The target is a DUF1857 family protein from Pseudomonadota.

Target sequence: MKKRTAIPVNPEGEPRLTRAQAWKGLELKARDACLFLVPGLCTRCEVVEESATHLVREATIRGYDLREIVTLEPESKVAFFQAAGPRKGVTVNELFEDEEGALQLCFYSMPCAT

Starting binder sequence: MKEFDEEEIDKDLEELFSELSDEAKEYLKRIFEIIIKNKKNPKNAQKIFLLFIRILDRSGLDVIAEVRKGIKELIKKYKKSIDEEDLFGF

Predicted complex (target, then binder):
């Protein structure tokens, strides 16, 4: 329904990133959003539970205390569900190759079933 | 009220942030240009994120810390010219 916003990972004139390098950034963002958000927007982000298939993090972003269940599919996507917090649905950060094989980065949301 | 100007930003980078590395100052300039020239563009968050990934890959966490420090100070100085919603990541 809503349009996805995808941009090329490797536009002309930029140093090349491999899929693995772009994924490292997404994994770090999943573990510590404060690393990549504008200062003052994120003041706390801690991984409080971790398993082979997901992590749970607690964060304070824009003054909201959040608890998020984060699912990781290596080199492909990270999905965020706020178990506690103001957002509904699932936010996804995704790496994919377009029809020409060019690596793309997309941030998007999916509605919650309930 | 400060008006956005590429020369003024270059001057601010040299005067206000003399203790930051040249590499951090160049990244700060690029981030600020994205914010100012592309206000309300939904792709700004991805562009800024990719730039941070390149900083991480080429320069490491110390330079990211410098860049974040500089962003905080520039937001204070240019707050009328910056829409924080343009900086919000997903």
């Amino acid at each position: 329904m809503k349009k996805r916003t995808a941009i090329p990972v490797n536009p002309e004139g930029e140093p090349r990133l491999t899929r693995a390098q772009a994924w490292k950034g997404l994994e770090l963002k999943a573990r510590d959003a404060c690393l990549f958000l504008v200062p003052g927007l994120c003041t706390r982000c801690e991984v409080v539970e971790e398993s082979a298939t997901h992590l749970v993090r607690e964060a304070t972003i824009r003054g909201y205390d959040l608890r998020e269940i984060v699912t990781l599919e290596p080199e492909s996507k990270v999905a965020f569900f706020q178990a506690a917090g103001p957002r509904k649905g699932v936010t996804v950060n995704e790496l994919f190759e377009d029809e020409e094989g060019a690596l793309q980065l997309c941030f998007y949301s999916m509605p919650c079933a309930t | 009220m400060k008006e956005f100007d590429e020369e003024e930003i270059d001057k601010d980078l040299e005067e206000l942030f003399s203790e930051l590395s040249d590499e951090a100052k160049e990244y700060l300039k690029r981030i600020f240009e994205i914010i100012i020239k592309n206000k309300k563009n939904p792709k700004n968050a991805q562009k800024i994120f990719l730039l941070f990934i390149r900083i991480l890959d080429r320069s490491g966490l110390d330079v990211i810390a410098e860049v974040r420090k500089g962003i905080k100070e520039l937001i204070k100085k240019y707050k009328k010219s910056i829409d924080e919603e343009d900086l919000f990541g997903f």

Every structure described here, like every gain, loss and tie, is a computed estimate rather than a measurement.

## Step 1: Leu50, Phe52

The binder takes glycine in place of Leu50, which rests on target Ile7, Val9 and Leu105, and tryptophan in place of Phe52, which meets target Phe36. The variant scores below the parent sequence and is dropped. Trp52 adds a hydrogen bond to the target's Phe36 backbone, but Gly50 only grazes Leu105. Glycine probably leaves this hydrophobic patch uncovered and may loosen the binder's third helix.

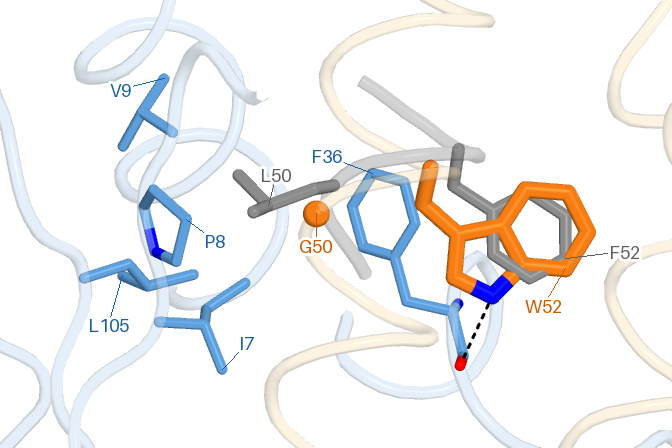
Glycine in place of Leu50 and tryptophan in place of Phe52 (old side chains gray, new orange), with target Ile7, Val9, Phe36 and Leu105 in blue. Throughout, dashed lines are the polar contacts of just the one model drawn; the text counts only contacts that most of the models share.

## Step 2: Arg30, Phe49, Arg58, Glu84

This step puts histidine in place of Arg30, valine in place of Phe49, serine in place of Arg58 and lysine in place of Glu84. Phe49 fills a target pocket formed by Gly25, Leu26, Lys29, Phe36, Leu105 and Phe107. Arg30 pairs with target Glu14, Arg58 touches target Pro15, and Glu84 skims target Leu41.

The result scores far below the parent sequence, and no reliable binding pose emerges. Underfilling the pocket is a plausible cause, though there are no contacts to confirm it.

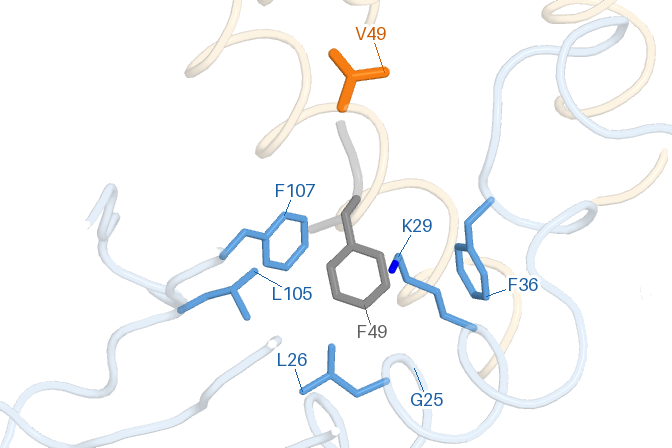
Valine in place of Phe49, overlaid on the earlier pose, among target Gly25, Leu26, Lys29, Phe36, Leu105 and Phe107.

## Step 3: Phe4, Ala45, Gln46, Ile53

The substitutions are leucine in place of Phe4, glutamine in place of Ala45, methionine in place of Gln46 and valine in place of Ile53. The first two positions make little or no contact. Gln46 hydrogen-bonds to the target's Thr5 backbone and lies against Ile7, Leu105 and Phe107, while Ile53 meets target Leu17, Gly25 and Phe36.

This variant scores above the parent sequence and replaces it. Met46 gives up the hydrogen bond but reaches target Cys106 as well, and Val53 retains only target Leu17. Methionine may suit its largely nonpolar surroundings better than an amide does, although no substitution is tested alone.

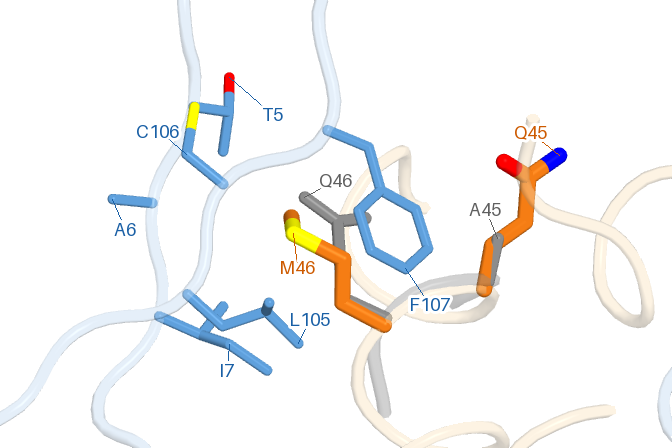
Methionine in place of Gln46 and glutamine in place of Ala45, with target Thr5, Ile7 and Leu105 through Phe107.

## Step 4: Leu50, Arg54, Leu56, Asp57

The third helix receives phenylalanine in place of Leu50, alanine in place of Arg54, methionine in place of Leu56 and glutamate in place of Asp57. Arg54 forms a salt bridge with target Glu14 and hydrogen bonds with Asn10 and the Val9 and Pro15 backbones. Leu50 covers its hydrophobic patch, Leu56 brushes target Leu28, and Asp57 hydrogen-bonds to target Gln21.

The variant scores level with the parent sequence, which stays. Ala54 loses the polar network, but Phe50 gains target Leu17, Met56 meets target Lys24, Leu28 and Phe36, and Glu57 pairs with that lysine. Gains and losses may cancel.

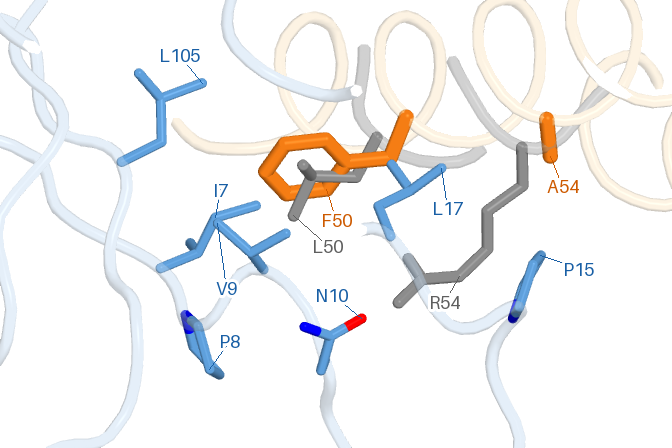
Phenylalanine in place of Leu50 and alanine in place of Arg54, with target Val9, Asn10, Pro15 and Leu17.

## Step 5: Arg58, Gly89

Here the binder has tyrosine in place of Arg58, beside target Pro15, and tryptophan in place of Gly89, whose backbone hydrogen-bonds to target Lys29. It scores about the same as the parent sequence and is not kept. Tyr58 adds a bond to the target's Arg16 backbone, perhaps offset by the lost Lys29 bond, while Trp89 makes only glancing contact.

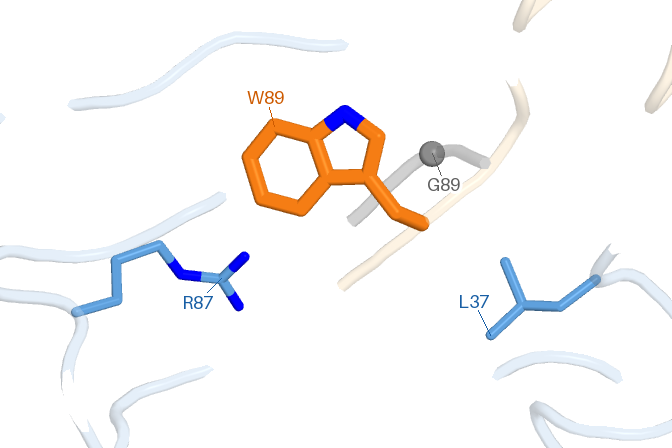
Tryptophan in place of Gly89 near target Leu37 and Arg87, with the old binder overlaid on the new pose.

## Step 6: Phe49, Leu50, Lys72

This step tries tyrosine in place of Phe49 in the pocket, methionine in place of Leu50 on the adjoining patch, and tyrosine in place of Lys72, against target Pro39. It scores below the parent sequence. Tyr49 keeps the pocket contacts and bonds to the target's Leu26 backbone, Met50 loses target Ile7, and Tyr72 keeps its partner. Burying a hydroxyl or thinning the patch could be responsible.

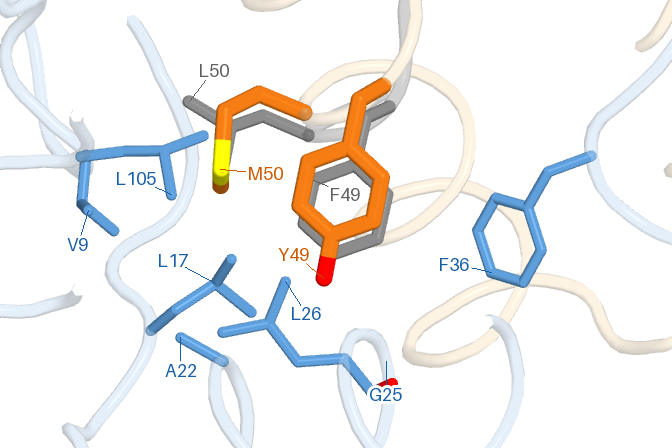
Tyrosine in place of Phe49 and methionine in place of Leu50, with target Val9, Leu26, Phe36 and Leu105.

## Step 7: Leu50, Ala65, Arg68, Phe88

The variant carries phenylalanine in place of Leu50 on the patch, lysine in place of the noncontacting Ala65, phenylalanine in place of Arg68 and tyrosine in place of Phe88. From the fourth helix, Arg68 hydrogen-bonds to the backbone of target Cys34, Leu35 and Leu37. In the tail, Phe88 touches target Leu37, Val38, Leu41 and Arg62.

It scores on a par with the parent sequence, which is retained. Phe68 loses the hydrogen bonds but lies against target Cys34 and Pro39, Phe50 adds target Leu17, and Tyr88 moves to target Phe107. The new packing may compensate.

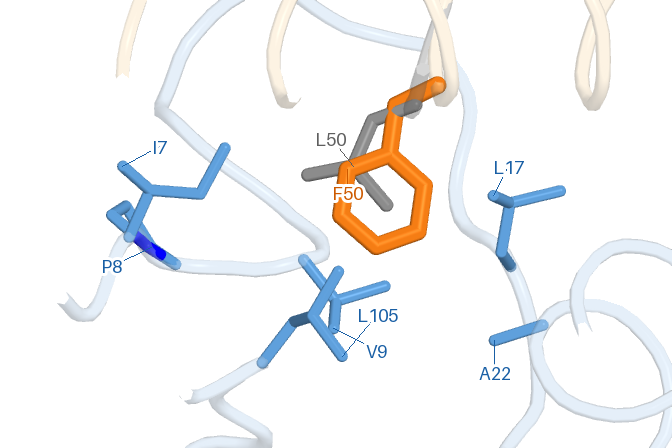
Phenylalanine in place of Leu50, with target Ile7, Val9, Leu17 and Leu105.

## Step 8: Ile64, Ala65, Phe88, Phe90

The binder gets leucine in place of Ile64, lysine in place of Ala65, glutamate in place of Phe88 and tyrosine in place of Phe90. Ile64 grazes target Leu35, Ala65 has no partner, Phe88 sits by target Leu41 and Arg62, and Phe90 meets target Ile61, Arg87 and Thr91.

Scoring level, the variant leaves the parent sequence in place. Tyr90 hydrogen-bonds to target Glu68, and Glu88 pairs with target Arg62 as binder Glu85 lets go of it, so one salt bridge may simply replace another.

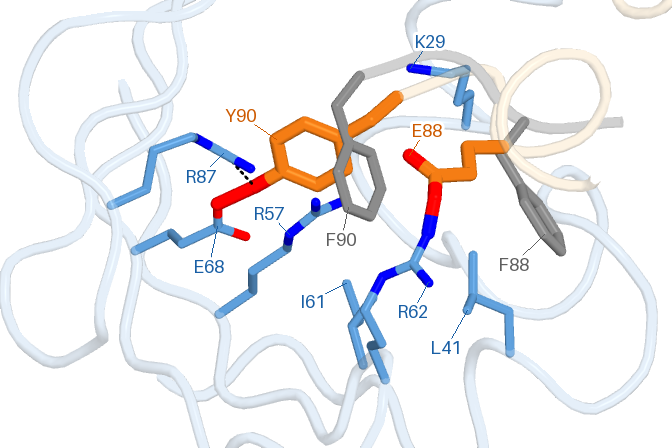
Tyrosine in place of Phe90 and glutamate in place of Phe88, with target Leu41, Ile61, Arg62 and Glu68.

## Step 9: Phe49, Arg54

This step puts glutamate in place of Phe49, the pocket residue, and glutamine in place of Arg54, the hub of the polar network. The pair scores below the parent sequence. Glu49 forms a salt bridge with target Lys29 but vacates most of the pocket, and Gln54 makes only a hydrogen bond to target Glu14. The new charge pair probably cannot repay these losses.

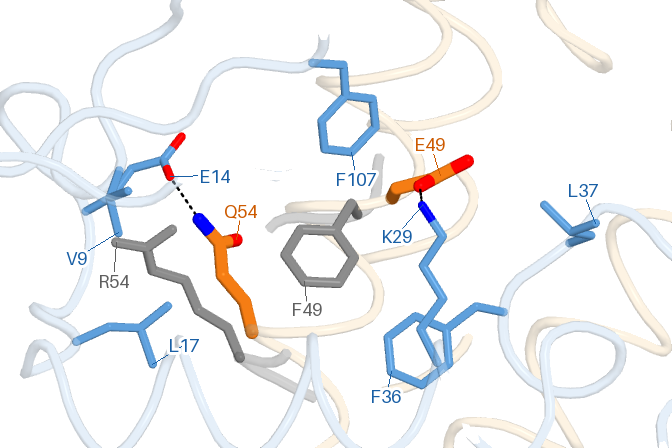
Glutamate in place of Phe49 and glutamine in place of Arg54, with target Glu14, Lys29, Phe36 and Phe107.

## Step 10: Ile75, Asp86

The substitutions are leucine in place of Ile75, which touches target Val38, and asparagine in place of Asp86, which has no lasting contact. The variant scores above the parent sequence and is carried forward. Leu75 eases away from target Val38, binder Ile35 now meets it, and Asn86 stays free. These contacts do not explain the gain.

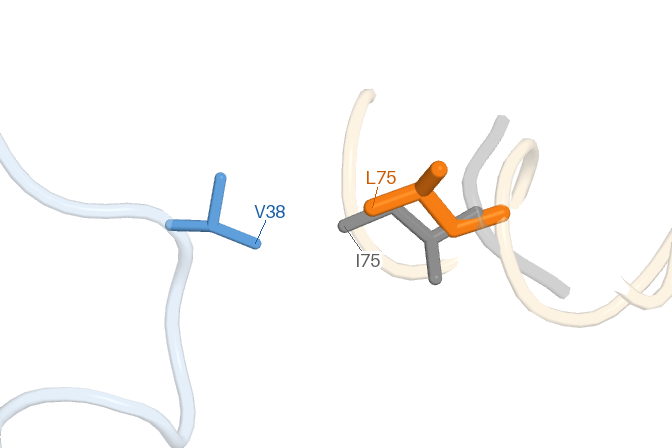
Leucine in place of Ile75, beside target Val38.

## Step 11: Leu87, Gly89, Phe90

The tail takes glutamine in place of Leu87, proline in place of Gly89 and tyrosine in place of Phe90. In the current parent sequence, Leu87 touches target Leu41, Gly89 is unengaged, and Phe90 rests on target Arg87.

Together they score above the parent sequence, and all three are adopted. Pro89 lies against target Phe107 and Tyr108, while Gln87 makes little contact. Tyr90 meets target Leu37 and Ile61 and hydrogen-bonds to Glu68, with its backbone bonding to target Lys29 and Asn93. Tyr90 also reaches Glu68 in step 8 without a net gain, so the benefit may depend on its neighbors, perhaps through proline stiffening the tail.

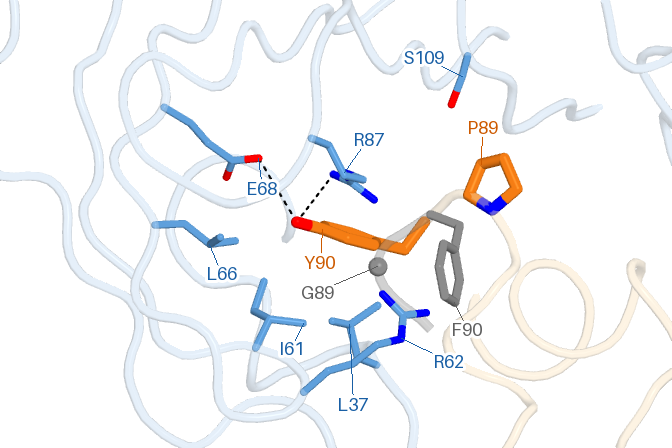
Tyrosine in place of Phe90 and proline in place of Gly89, with target Leu37, Ile61, Glu68 and Arg87.

## Step 12: Lys76, Phe88

Next come aspartate in place of Lys76, which has no target partner, and glutamate in place of Phe88, whose backbone now bonds to target Arg62. The variant scores even with the parent sequence and is set aside. Glu88 only brushes that arginine, suggesting that the tail depends little on this side chain.

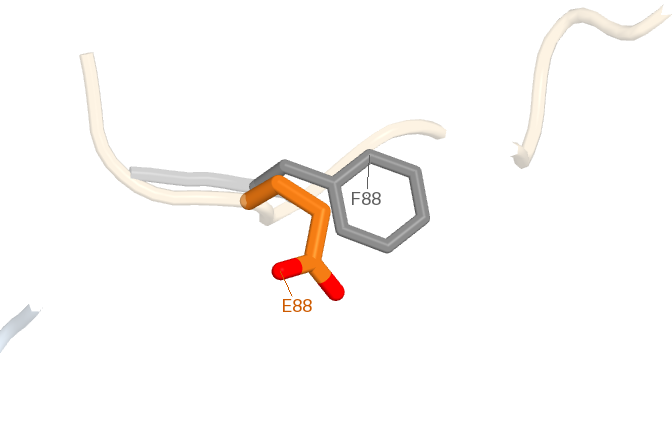
Glutamate in place of Phe88, with no target residue near enough to draw.

## Step 13: Ser18, Leu56, Asp57

The binder has lysine in place of the noncontacting Ser18, alanine in place of Leu56, which touches target Leu28, and valine in place of Asp57, which meets target Leu17 and bonds to Gln21. It scores about level, so the parent sequence stands. Ala56 loses contact, and Val57 touches target Gln21 without a hydrogen bond. Both positions appear tolerant.

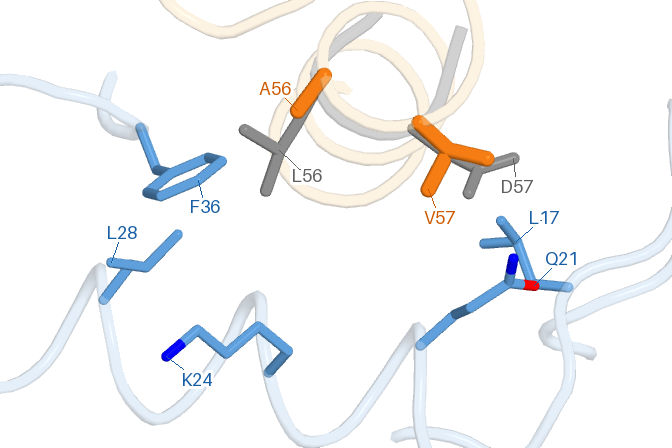
Valine in place of Asp57 and alanine in place of Leu56, with target Leu17, Gln21 and Leu28.

## Step 14: Phe17, Ser81, Glu85

This step places tyrosine in place of Phe17, tyrosine in place of Ser81 and serine in place of Glu85, all loop positions without persistent target contact. The variant scores far below the parent sequence. The new residues are equally unengaged, but binder Lys72 loses target Pro39, and binder Ile82 loses target Val38 and Gly40. An indirect effect on the binder's shape is possible, though the contacts leave the size of the drop unexplained.

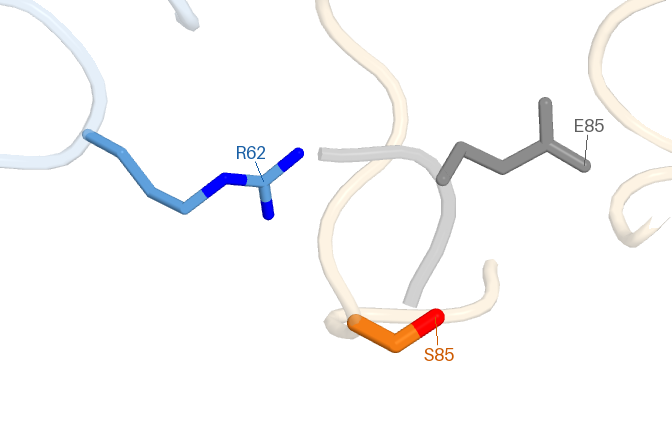
Serine in place of Glu85 near target Arg62, with the old binder overlaid on the new pose.

## Step 15: Phe52, Arg54, Phe88

The substitutions are leucine in place of Phe52, isoleucine in place of Arg54 and serine in place of Phe88. The old residues engage the target at Phe36, the Glu14 loop and Arg62, respectively. This combination scores far below the parent sequence. The binder shifts, Leu52 disengages, Ile54 keeps only target Leu17, and Ser88 makes faint contact. Unlike in step 4, little new packing along the helix offsets the lost arginine network, which may account for the difference.

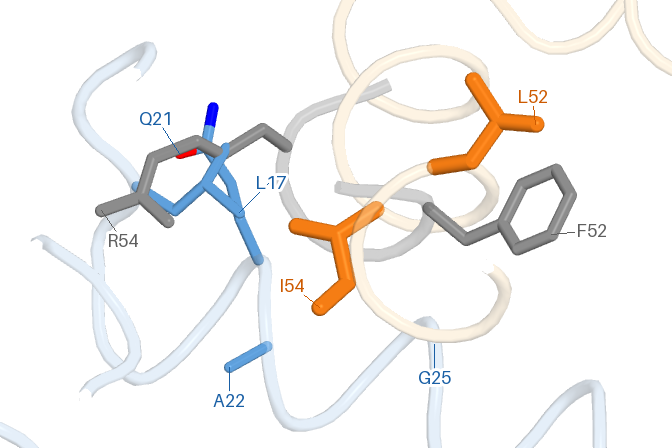
Isoleucine in place of Arg54 and leucine in place of Phe52 near target Leu17, Gln21, Ala22 and Gly25, with the old binder overlaid on the new pose.

## Step 16: Val53, Arg68, Ile71, Asn86

The variant carries tyrosine in place of Val53, tyrosine in place of Arg68, phenylalanine in place of Ile71 and glutamate in place of Asn86. Val53 touches target Leu17 and Phe36, Arg68 holds the target backbone around Leu35, Ile71 meets target Pro39, and Asn86 now bonds through its backbone to target Arg62.

It scores far below the parent sequence. Tyr53 and Tyr68 bond to the target backbone at Gln21 and Cys34, respectively, and Phe71 adds target Val38. However, Glu86 nearly disengages, binder Arg54 loses its salt bridge, and binder Asp57 loses its hydrogen bond. The added rings may crowd the interface.

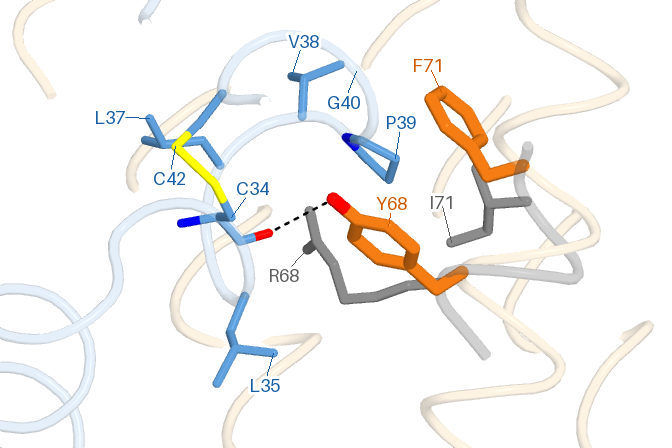
Tyrosine in place of Arg68 and phenylalanine in place of Ile71, with target Cys34, Leu35, Val38 and Pro39.

## Step 17: Lys47, Phe49, Leu50, Lys72

This step tries leucine in place of Lys47, which skims target Ile7, valine in place of Phe49 in the pocket, phenylalanine in place of Leu50 on the patch, and leucine in place of Lys72, against target Pro39. The result scores far below the parent sequence. Phe50 spreads onto target Leu17 and Ala22, but Val49 falls short of target Leu26, Leu105 and Phe107, and binder Arg54 loses its salt bridge. Since Phe50 is tolerated in steps 4 and 7, the underfilled pocket is the likelier cause.

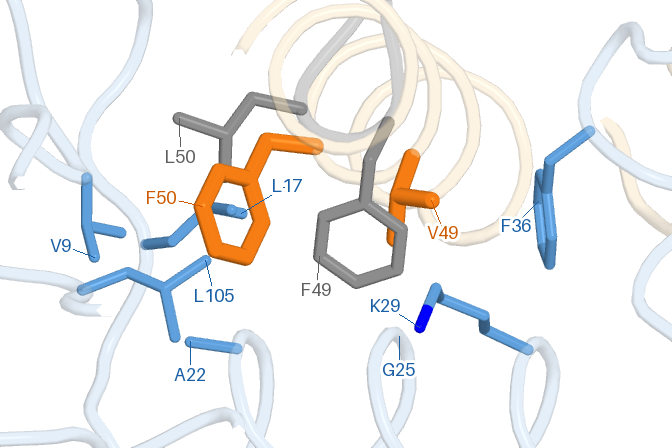
Valine in place of Phe49 and phenylalanine in place of Leu50, with target Leu17, Gly25, Lys29, Phe36 and Leu105.

## Step 18: Lys43, Arg68, Phe88

The binder takes tyrosine in place of Lys43, which lies on target Thr5 and Ile7, tyrosine in place of Arg68, which grips the target backbone around Leu35, and leucine in place of Phe88, next to target Arg62. It scores far below the parent sequence. Tyr43 keeps the same partners, Leu88 has none, and Tyr68 bonds instead to the backbone of target Gly40 and Cys42. Phe68 gives up arginine's bonds without a net penalty in step 7, so the trouble may lie in accommodating the hydroxyl, or in the accompanying substitutions.

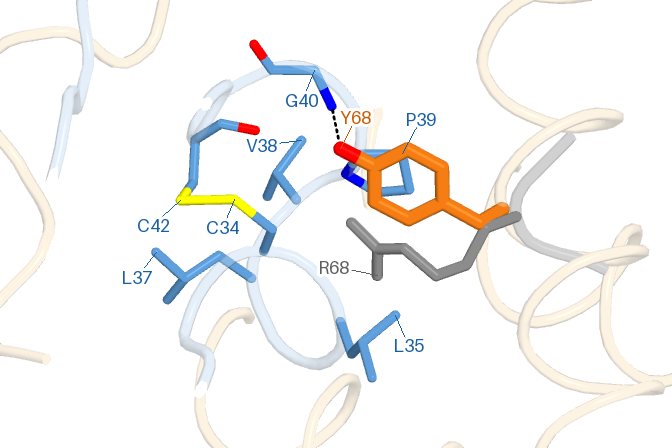
Tyrosine in place of Arg68, with target Cys34, Pro39, Gly40 and Cys42.

## The resulting design

The best design combines the substitutions of steps 3, 10 and 11. It scores far above the starting sequence, and its interface is predicted with confidence.

Final binder sequence: MKELDEEEIDKDLEELFSELSDEAKEYLKRIFEIIIKNKKNPKNQMKIFLLFVRILDRSGLDVIAEVRKGIKELLKKYKKSIDEENQFPY

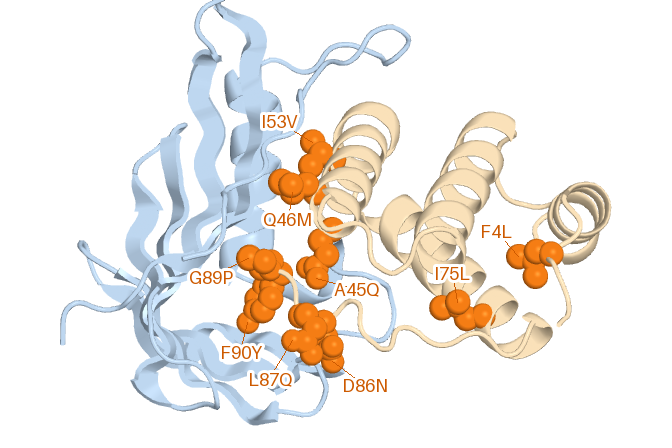
The final complex, with the target in pale blue, the binder in pale orange and side chains that differ from the start as orange spheres.

## What the target wants

The predictions favor a hydrophobic face on the binder's third helix. Phe49 fills the pocket lined by target Leu26, Phe36 and Phe107, and every variant that replaces it scores lower. Beside it, Met46 lies along target Leu105 through Phe107, and position 50 suits leucine and can tolerate phenylalanine. Phe52 and a compact Val53 cover target Phe36.

Around this core, the favored design has Arg54 at the target's Glu14 loop and Arg68 on the target backbone near Leu35, although each can be replaced without net loss in a variant that adds packing elsewhere. In the tail, the predictions favor Gln87, Pro89 and Tyr90 together, with the tyrosine bonded to target Glu68. Binder positions 56, 57 and 88 appear more permissive.

The choices to avoid are small or polar residues at binder position 49, glycine at 50, tyrosine at 68, several new rings at once along the contact helices, and uncompensated loss of Arg54. Even loop positions without target contacts are not automatically safe to change. Because every step alters several residues, these preferences remain inferences from combinations.